Scientist: The target is the HTH merR-type domain-containing protein from Rhodobacterales: MSKHPPITAERFDQTFMATEKLWGLEAIAAACGVSVQTVRRWHRQGLAPITKPDGKRFFAFRSEIINWLKGN

The starting nanobody, numbered sequentially along its chain, is: QVQLVESGGGLVQAGGSLRLSCAASGSISNVFWMGWYRQAPGKERELVAAIIRSGGTDYADSVKGRFTISRDNAKNTVYLQMNSLKPEDTAVYYCNFRRVLRSPSDTGNNDYWGKGTPVTVSS

In silico complex, binder last:
């Protein structure tokens, strides 16, 4: 069983309304519903619209991720 | 093989304007990121502005309100309009395109850089 408190409708709405700009592996992973390891693999393989614009932090636009997940 | 070609750099007085262009020498599919970076002597390369194919943009704080990135969807061409230029904007400006590979069997390059176009802003 998870030790985290259950997500309320208000907390879910705040999470779902995350900003268009996703900085960091955790933000990208949460937006995609996958692990941070999966996001690293996607970036390494070049299969997802993910970049490191400062050479350090992973970055994606939420709209590009959604388009990619839809097969566009 | 495919290269990005920057143009529009040069010498300009402080307060002036320049428009940079960057175009691919051939076809690049699935470009999701088009960015401008700059590097001044003795400094690390830094992101200036980026635009995605849906039109979303990002800017460095130092250029917000003065620089505008835009693109031409038909040609995979990106532009940087630089207004109210300051001596601190002096650098070599590079464009960068990134694409998504279509499948694991796509072994092509997914990260493209131009050779750079120098910009000098004199007082």
């Amino acid at each position: 069983m998870s030790k985290h408190p259950p997500i309320t409708a208000e907390r879910f709405d705040q999470t779902f309304m995350a900003t268009e700009k996703l900085w960091g592996l955790e933000a990208i992973a949460a937006a995609c519903g996958v692990s941070v390891q999966t996001v690293r693999r996607w970036h390494r393989q070049g299969l997802a619209p993910i970049t490191k614009p400062d050479g350090k932090r992973f970055f994606a636009f939420r709209s590009e991720i959604i388009n990619w997940l839809k097969g566009n | 093989q495919v290269q990005l070609v920057e143009s529009g750099g040069g010498l300009v007085q402080a307060g002036g304007s320049l428009r940079l262009s960057c175009a691919a020498s051939g076809s690049i599919s699935n470009v999701f990121w088009m960015g401008w970076y700059r590097q001044a002597p003795g400094k690390e390369r830094e992101l200036v502005a980026a635009i995605i194919r849906s039109g979303g943009t990002d800017y460095a704080d130092s250029v917000k309100g003065r620089f505008t990135i835009s693109r031409d969807n038909a040609k995979n061409t990106v532009y940087l309009q630089m207004n109210s230029l300051k001596p601190e904007d002096t650098a070599v400006y590079y464009c960068n395109f990134r694409r998504v590979l279509r499948s694991p069997s796509d072994t092509g390059n997914n990260d493209y850089w131009g050779k750079g176009t120098p910009v000098t802003v004199s007082s």

Colleague: All structures and binding effects here are predictions, and none of these binders has been made or tested.

Scientist: What happens with Arg53Ala in the binder's CDR2 and Leu101Ser in CDR3?

Colleague: The pair is predicted to weaken binding. In the parent, Arg53 forms a salt bridge with the target's Glu64, while Leu101 rests against the target's Gly46, hydrogen bonded backbone to backbone. Alanine has no charge and serine offers less surface, so either could contribute. The variant has no reliable modelled pose.

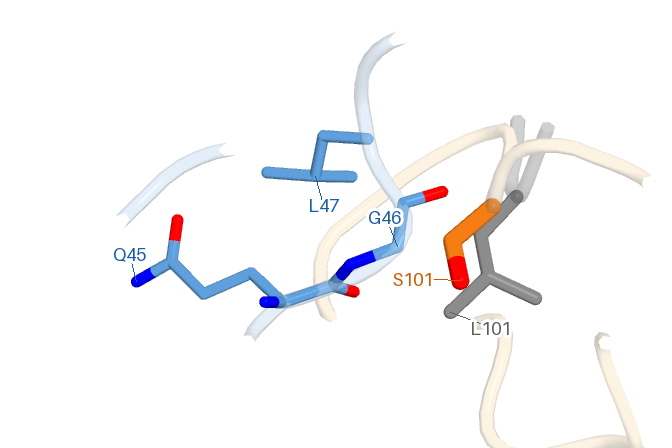
Leu101Ser laid onto the parent's pose near target Gln45, Gly46 and Leu47, with the old side chain gray, the new one orange and target residues blue. Throughout, dashed lines are the polar contacts of just the one model drawn; some don't hold up in repeat predictions, and the text doesn't count them.

Scientist: And Arg53Ala with Phe32Ile, in CDR1?

Colleague: Predicted binding is weaker, so the starting design remains the parent. Phe32 lies against the target's Pro49 and Ile50, a nonpolar patch that isoleucine might cover less well. The salt bridge to Glu64 is again impossible, but with an uncertain pose and paired substitutions, neither can be singled out.

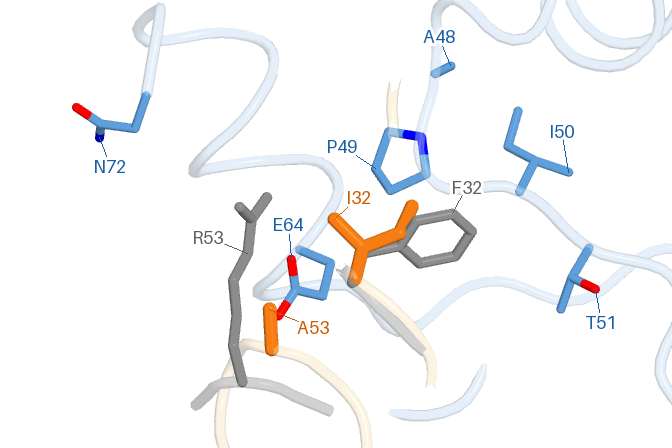
Phe32Ile and Arg53Ala laid onto the parent's pose near target Pro49, Ile50 and Glu64.

Scientist: What about Ser54Thr, in CDR2?

Colleague: Predicted binding is essentially unchanged, and the parent stays. Ser54 hydrogen bonds to Ser63 on a target helix. Threonine retains a hydroxyl, but its placement is too uncertain to say whether the bond survives.

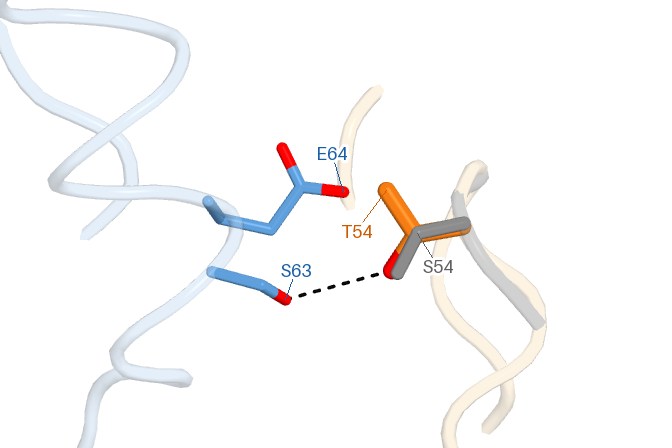
Ser54Thr beside target Ser63 and Glu64.

Scientist: How does Arg98His, in CDR3, fare?

Colleague: The predicted effect is neutral, so it is not adopted. Arg98 leans against the target's Thr51 and hydrogen bonds to it. Histidine keeps the bond without the packing, suggesting that arginine's length is dispensable.

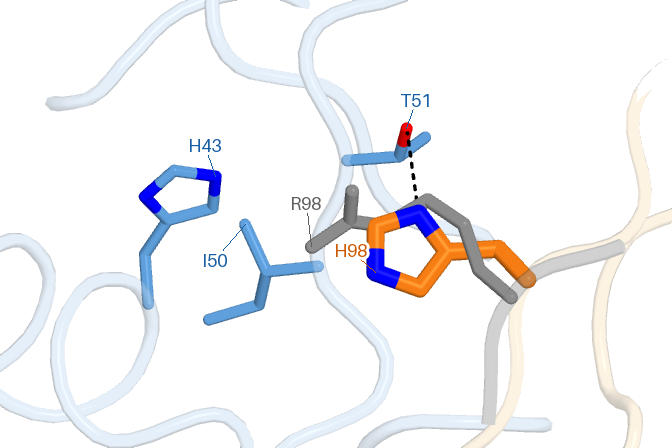
Arg98His near target His43, Ile50 and Thr51.

Scientist: Suppose Arg98Phe comes with Asp58Arg, in CDR2.

Colleague: That step is predicted to weaken binding and is discarded. Asp58 forms a salt bridge with Lys21 on a target strand, so arginine would bring like charges together. Phenylalanine's side chain also cannot hydrogen bond to Thr51. Both are plausible costs, though no dependable pose emerges.

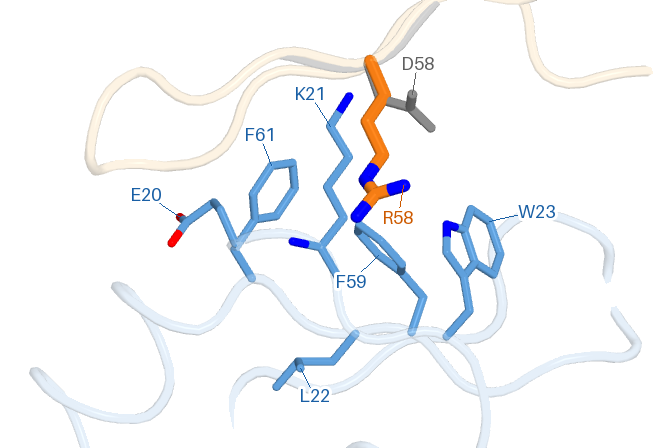
Asp58Arg laid onto the parent's pose near target Lys21, Trp23 and Phe61.

Scientist: What does Phe32Arg do alone?

Colleague: Its predicted effect is negative, and Phe32 stays. The new arrangement is uncertain, but a flexible, charged side chain probably suits the target's Pro49 and Ile50 less well than a nonpolar ring does.

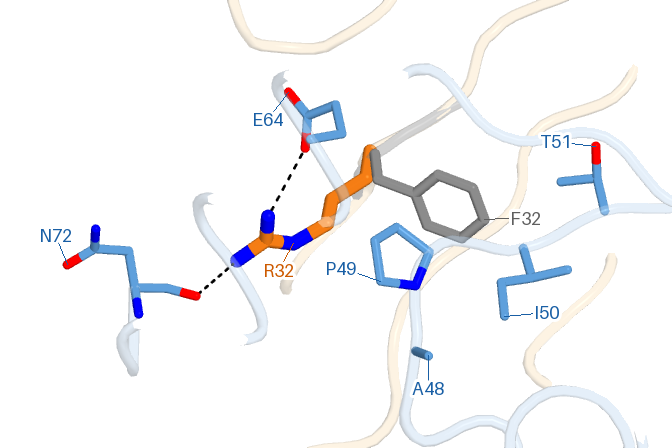
Phe32Arg near target Pro49, Ile50 and Glu64.

Scientist: And Phe32Trp?

Colleague: It makes no real difference to predicted binding, so the parent stands. Tryptophan keeps the contacts with the target's Pro49 and Ile50 and extends to Thr51 and Glu64. Meanwhile, the binder's framework Tyr37 loses its hydrogen bond to the backbone of target Pro53, which may offset the added surface.

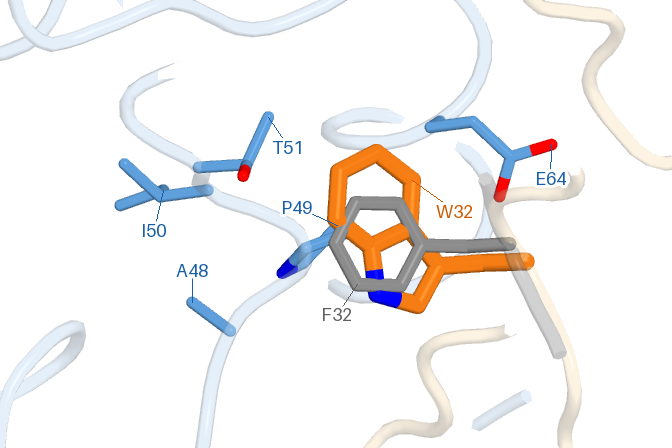
Phe32Trp beside target Pro49, Ile50, Thr51 and Glu64.

Scientist: What comes of Phe32Leu with Thr57Pro, in CDR2?

Colleague: Predicted binding weakens, and neither is kept. Leucine removes the ring that meets the target's Pro49 and Ile50. Thr57 hydrogen bonds through its backbone to the target's Lys21, and proline, which is rigid and lacks an amide hydrogen, could disturb that stretch. The pose is unresolved, as is each substitution's share.

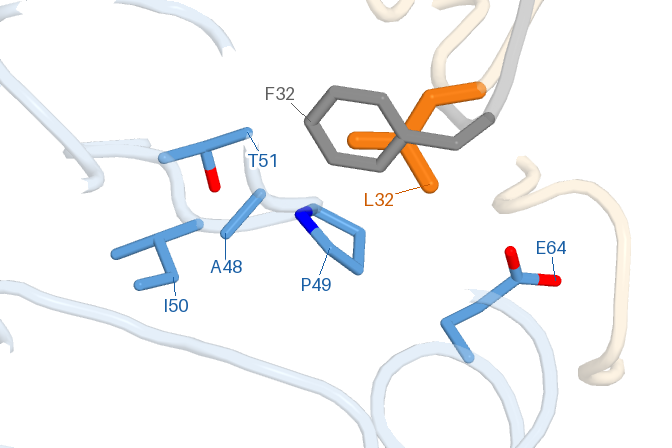
Phe32Leu near target Pro49, Ile50 and Thr51.

Scientist: Does Ser54Asn change anything?

Colleague: Predicted binding stays about level, and serine is retained. Asparagine preserves the hydrogen bond to the target's Ser63, although the binder's Arg53 loses its packing against Glu64. The position seems to tolerate several small polar residues.

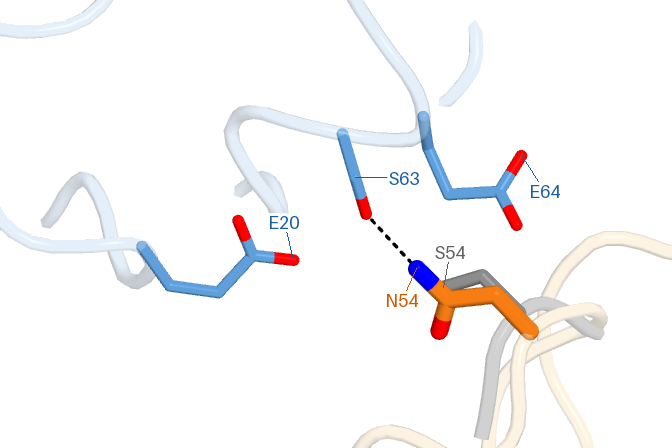
Ser54Asn near target Glu20, Ser63 and Glu64.

Scientist: What about Val100Leu and Pro104Leu, both in CDR3?

Colleague: Together they are predicted to strengthen binding, and this variant becomes the parent. Val100 touches the target's Leu47, Ala48 and Pro49, whereas Leu100 keeps Ala48 and Pro49. Leu104 maintains proline's contact with Leu47 and also reaches Gln45. Leucines may fit this largely nonpolar surface better, though neither earns the credit alone. The gain comes despite losing the hydrogen bonds from binder Tyr37 to Pro53 and from Arg98 to Thr51.

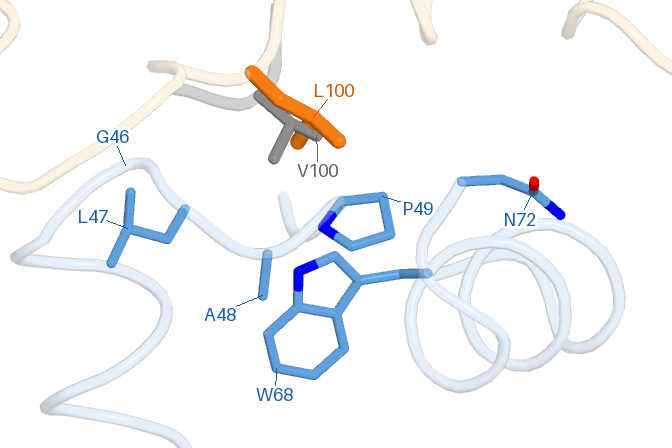
Val100Leu beside target Leu47, Ala48 and Pro49.

Scientist: From there, what do Trp33Val, in CDR1, and Leu104Ile do?

Colleague: Predicted binding is far weaker, so both are dropped. The parent's Trp33 spans the target's Thr51, Pro53 and Phe59, a surface that valine is probably too small to cover. Isoleucine's branching could also alter the fit against Gln45 and Leu47. There is no trustworthy pose to check either idea against.

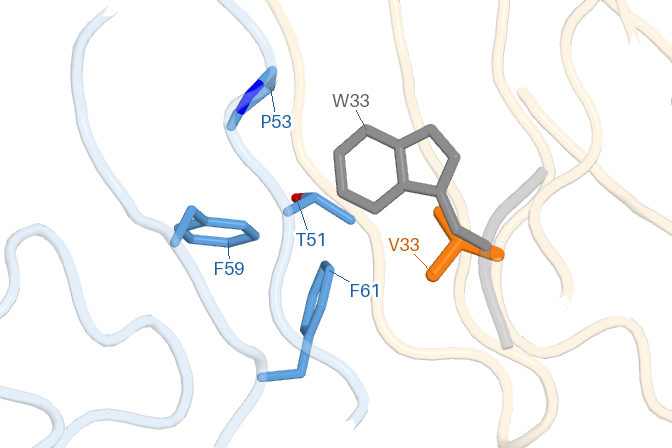
Trp33Val laid onto the parent's pose near target Thr51, Pro53, Phe59 and Phe61.

Scientist: And Trp33Leu with Ser54Arg?

Colleague: The predicted effect is strongly negative, leaving the parent in place. Leucine is nonpolar but lacks tryptophan's broad, flat face. Ser54 only grazes the target's Ser63 and Glu64 in this parent, yet arginine could crowd that helix. Losing Trp33 is common to this step and the previous one, which makes it the likelier cause, though it is never isolated and this pose too is uncertain.

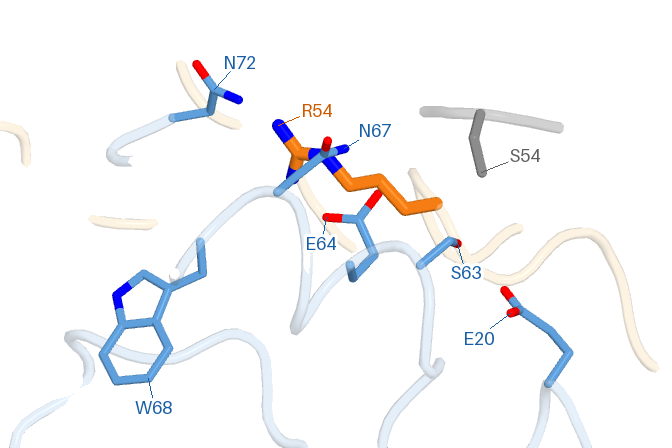
Ser54Arg laid onto the parent's pose near target Ser63, Glu64 and Asn67.

Scientist: What is the effect of Leu100Pro?

Colleague: It is predicted to weaken binding sharply, so Leu100 stays. Leucine sits against the target's Ala48 and Pro49. Proline shortens that reach and may bend CDR3 just where residue 101 bonds to the target's Gly46, although the variant cannot be placed with confidence.

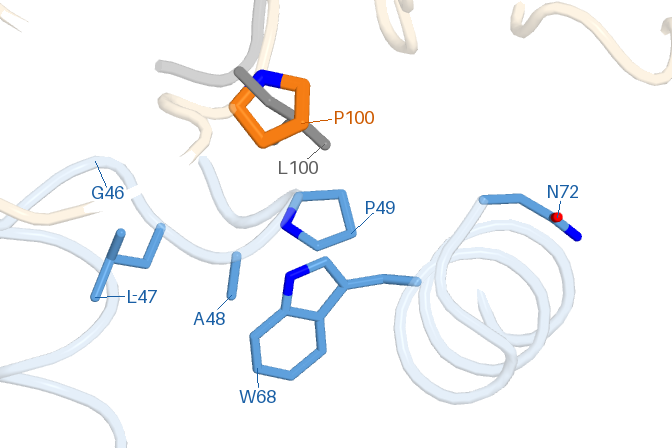
Leu100Pro near target Gly46, Ala48 and Pro49.

Scientist: How about Asp58Gly?

Colleague: Predicted binding becomes much weaker, and the parent is unchanged. Glycine gives up both the salt bridge and the packing with the target's Lys21, and may loosen the backbone. Even without a credible pose, this lone substitution suggests that the aspartate matters.

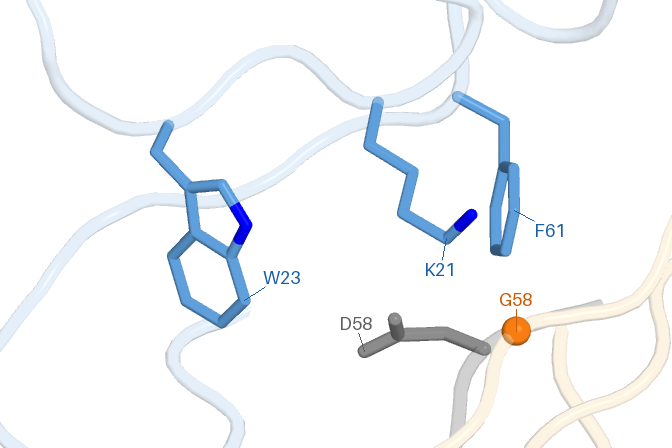
Asp58Gly near target Lys21, Trp23 and Phe61.

Scientist: What happens with Arg98Gln and Leu101Arg?

Colleague: Predicted binding is stronger, and both are carried forward. In the parent, Arg98 merely rests against the target's Thr51, while Gln98 hydrogen bonds to it. Arg101 keeps leucine's packing and backbone bond with Gly46, as such a bond needs no particular side chain. The recovered bond to Thr51 may explain the gain, but the substitutions are not assessed separately.

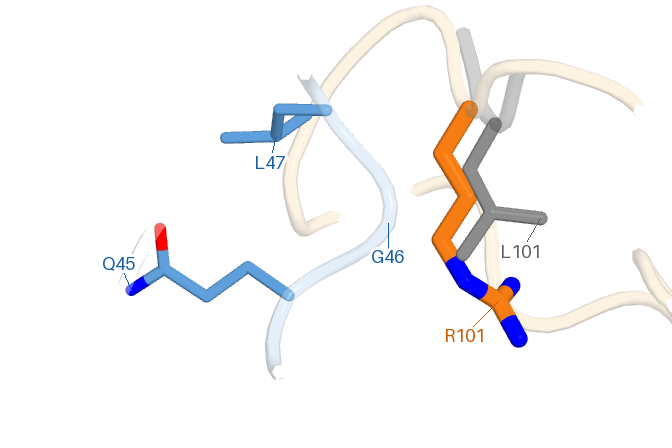
Leu101Arg beside target Gln45, Gly46 and Leu47.

Scientist: And Ile52Ser, in CDR2?

Colleague: It is predicted to strengthen binding greatly, and it is kept. Ile52 lies against the target's Phe61 and Glu64. Serine maintains those contacts and adds a hydrogen bond to Glu64. The binder's Ser54 now bonds to Glu64 through both backbone and side chain, and Tyr37 regains its bond to Pro53, while Thr57 loses its backbone bond to Lys21. Replacing a bulky hydrocarbon with a small hydroxyl-bearing residue probably lets CDR2 settle around the glutamate.

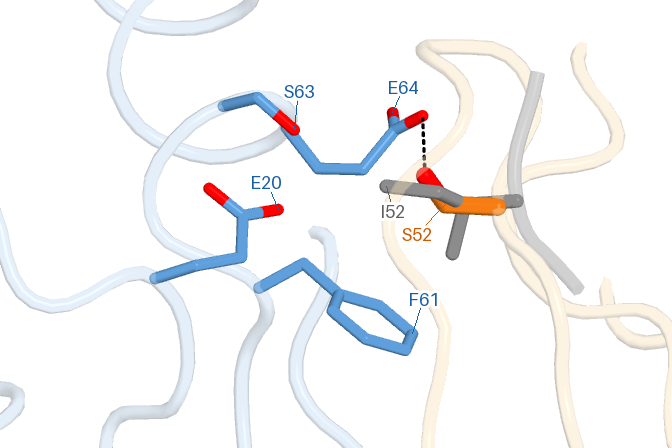
Ile52Ser near target Phe61, Ser63 and Glu64.

Scientist: Which design comes out best overall?

Colleague: The one combining Ile52Ser, Arg98Gln, Val100Leu, Leu101Arg and Pro104Leu. Its predicted binding is far stronger than the starting design's, and its interface is modelled with confidence. Its sequence is: QVQLVESGGGLVQAGGSLRLSCAASGSISNVFWMGWYRQAPGKERELVAAISRSGGTDYADSVKGRFTISRDNAKNTVYLQMNSLKPEDTAVYYCNFQRLRRSLSDTGNNDYWGKGTPVTVSS

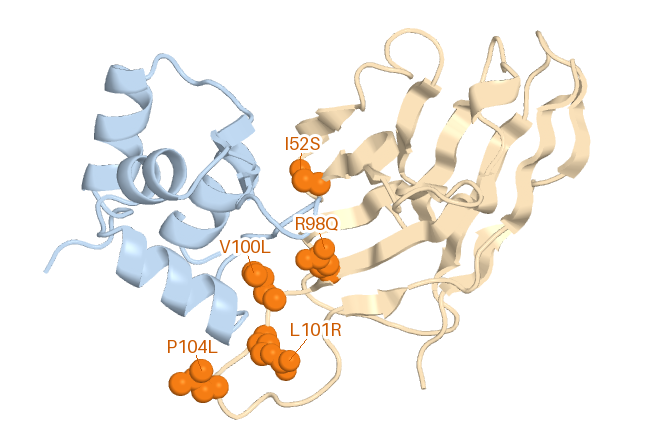
The whole final complex, with the target pale blue, the binder pale orange and side chains that differ from the start as orange spheres.

Scientist: So what does this target want from a binder?

Colleague: The predictions favor polar partners around the target's Glu64: serine at binder position 52, a small hydrogen-bonding residue at 54, and arginine at 53 for the salt bridge. They also favor aspartate at 58, opposite the target's Lys21.

On the nonpolar surface, they favor an aromatic ring at binder position 32 over Pro49 and Ile50, and tryptophan at 33 across Thr51, Pro53, Phe59 and Phe61, with Tyr37 bonding to the Pro53 backbone. In CDR3, the preferred combination has leucines at 100 and 104 along the target's Gln45 to Pro49 stretch, glutamine at 98 bonding to Thr51, and arginine at 101 keeping the backbone bond to Gly46.

They argue most clearly against arginine at 32, glycine at 58 and proline at 100. Shrinking Trp33, removing Arg53's charge and reversing Asp58's also look unfavorable, though that evidence comes only from paired substitutions.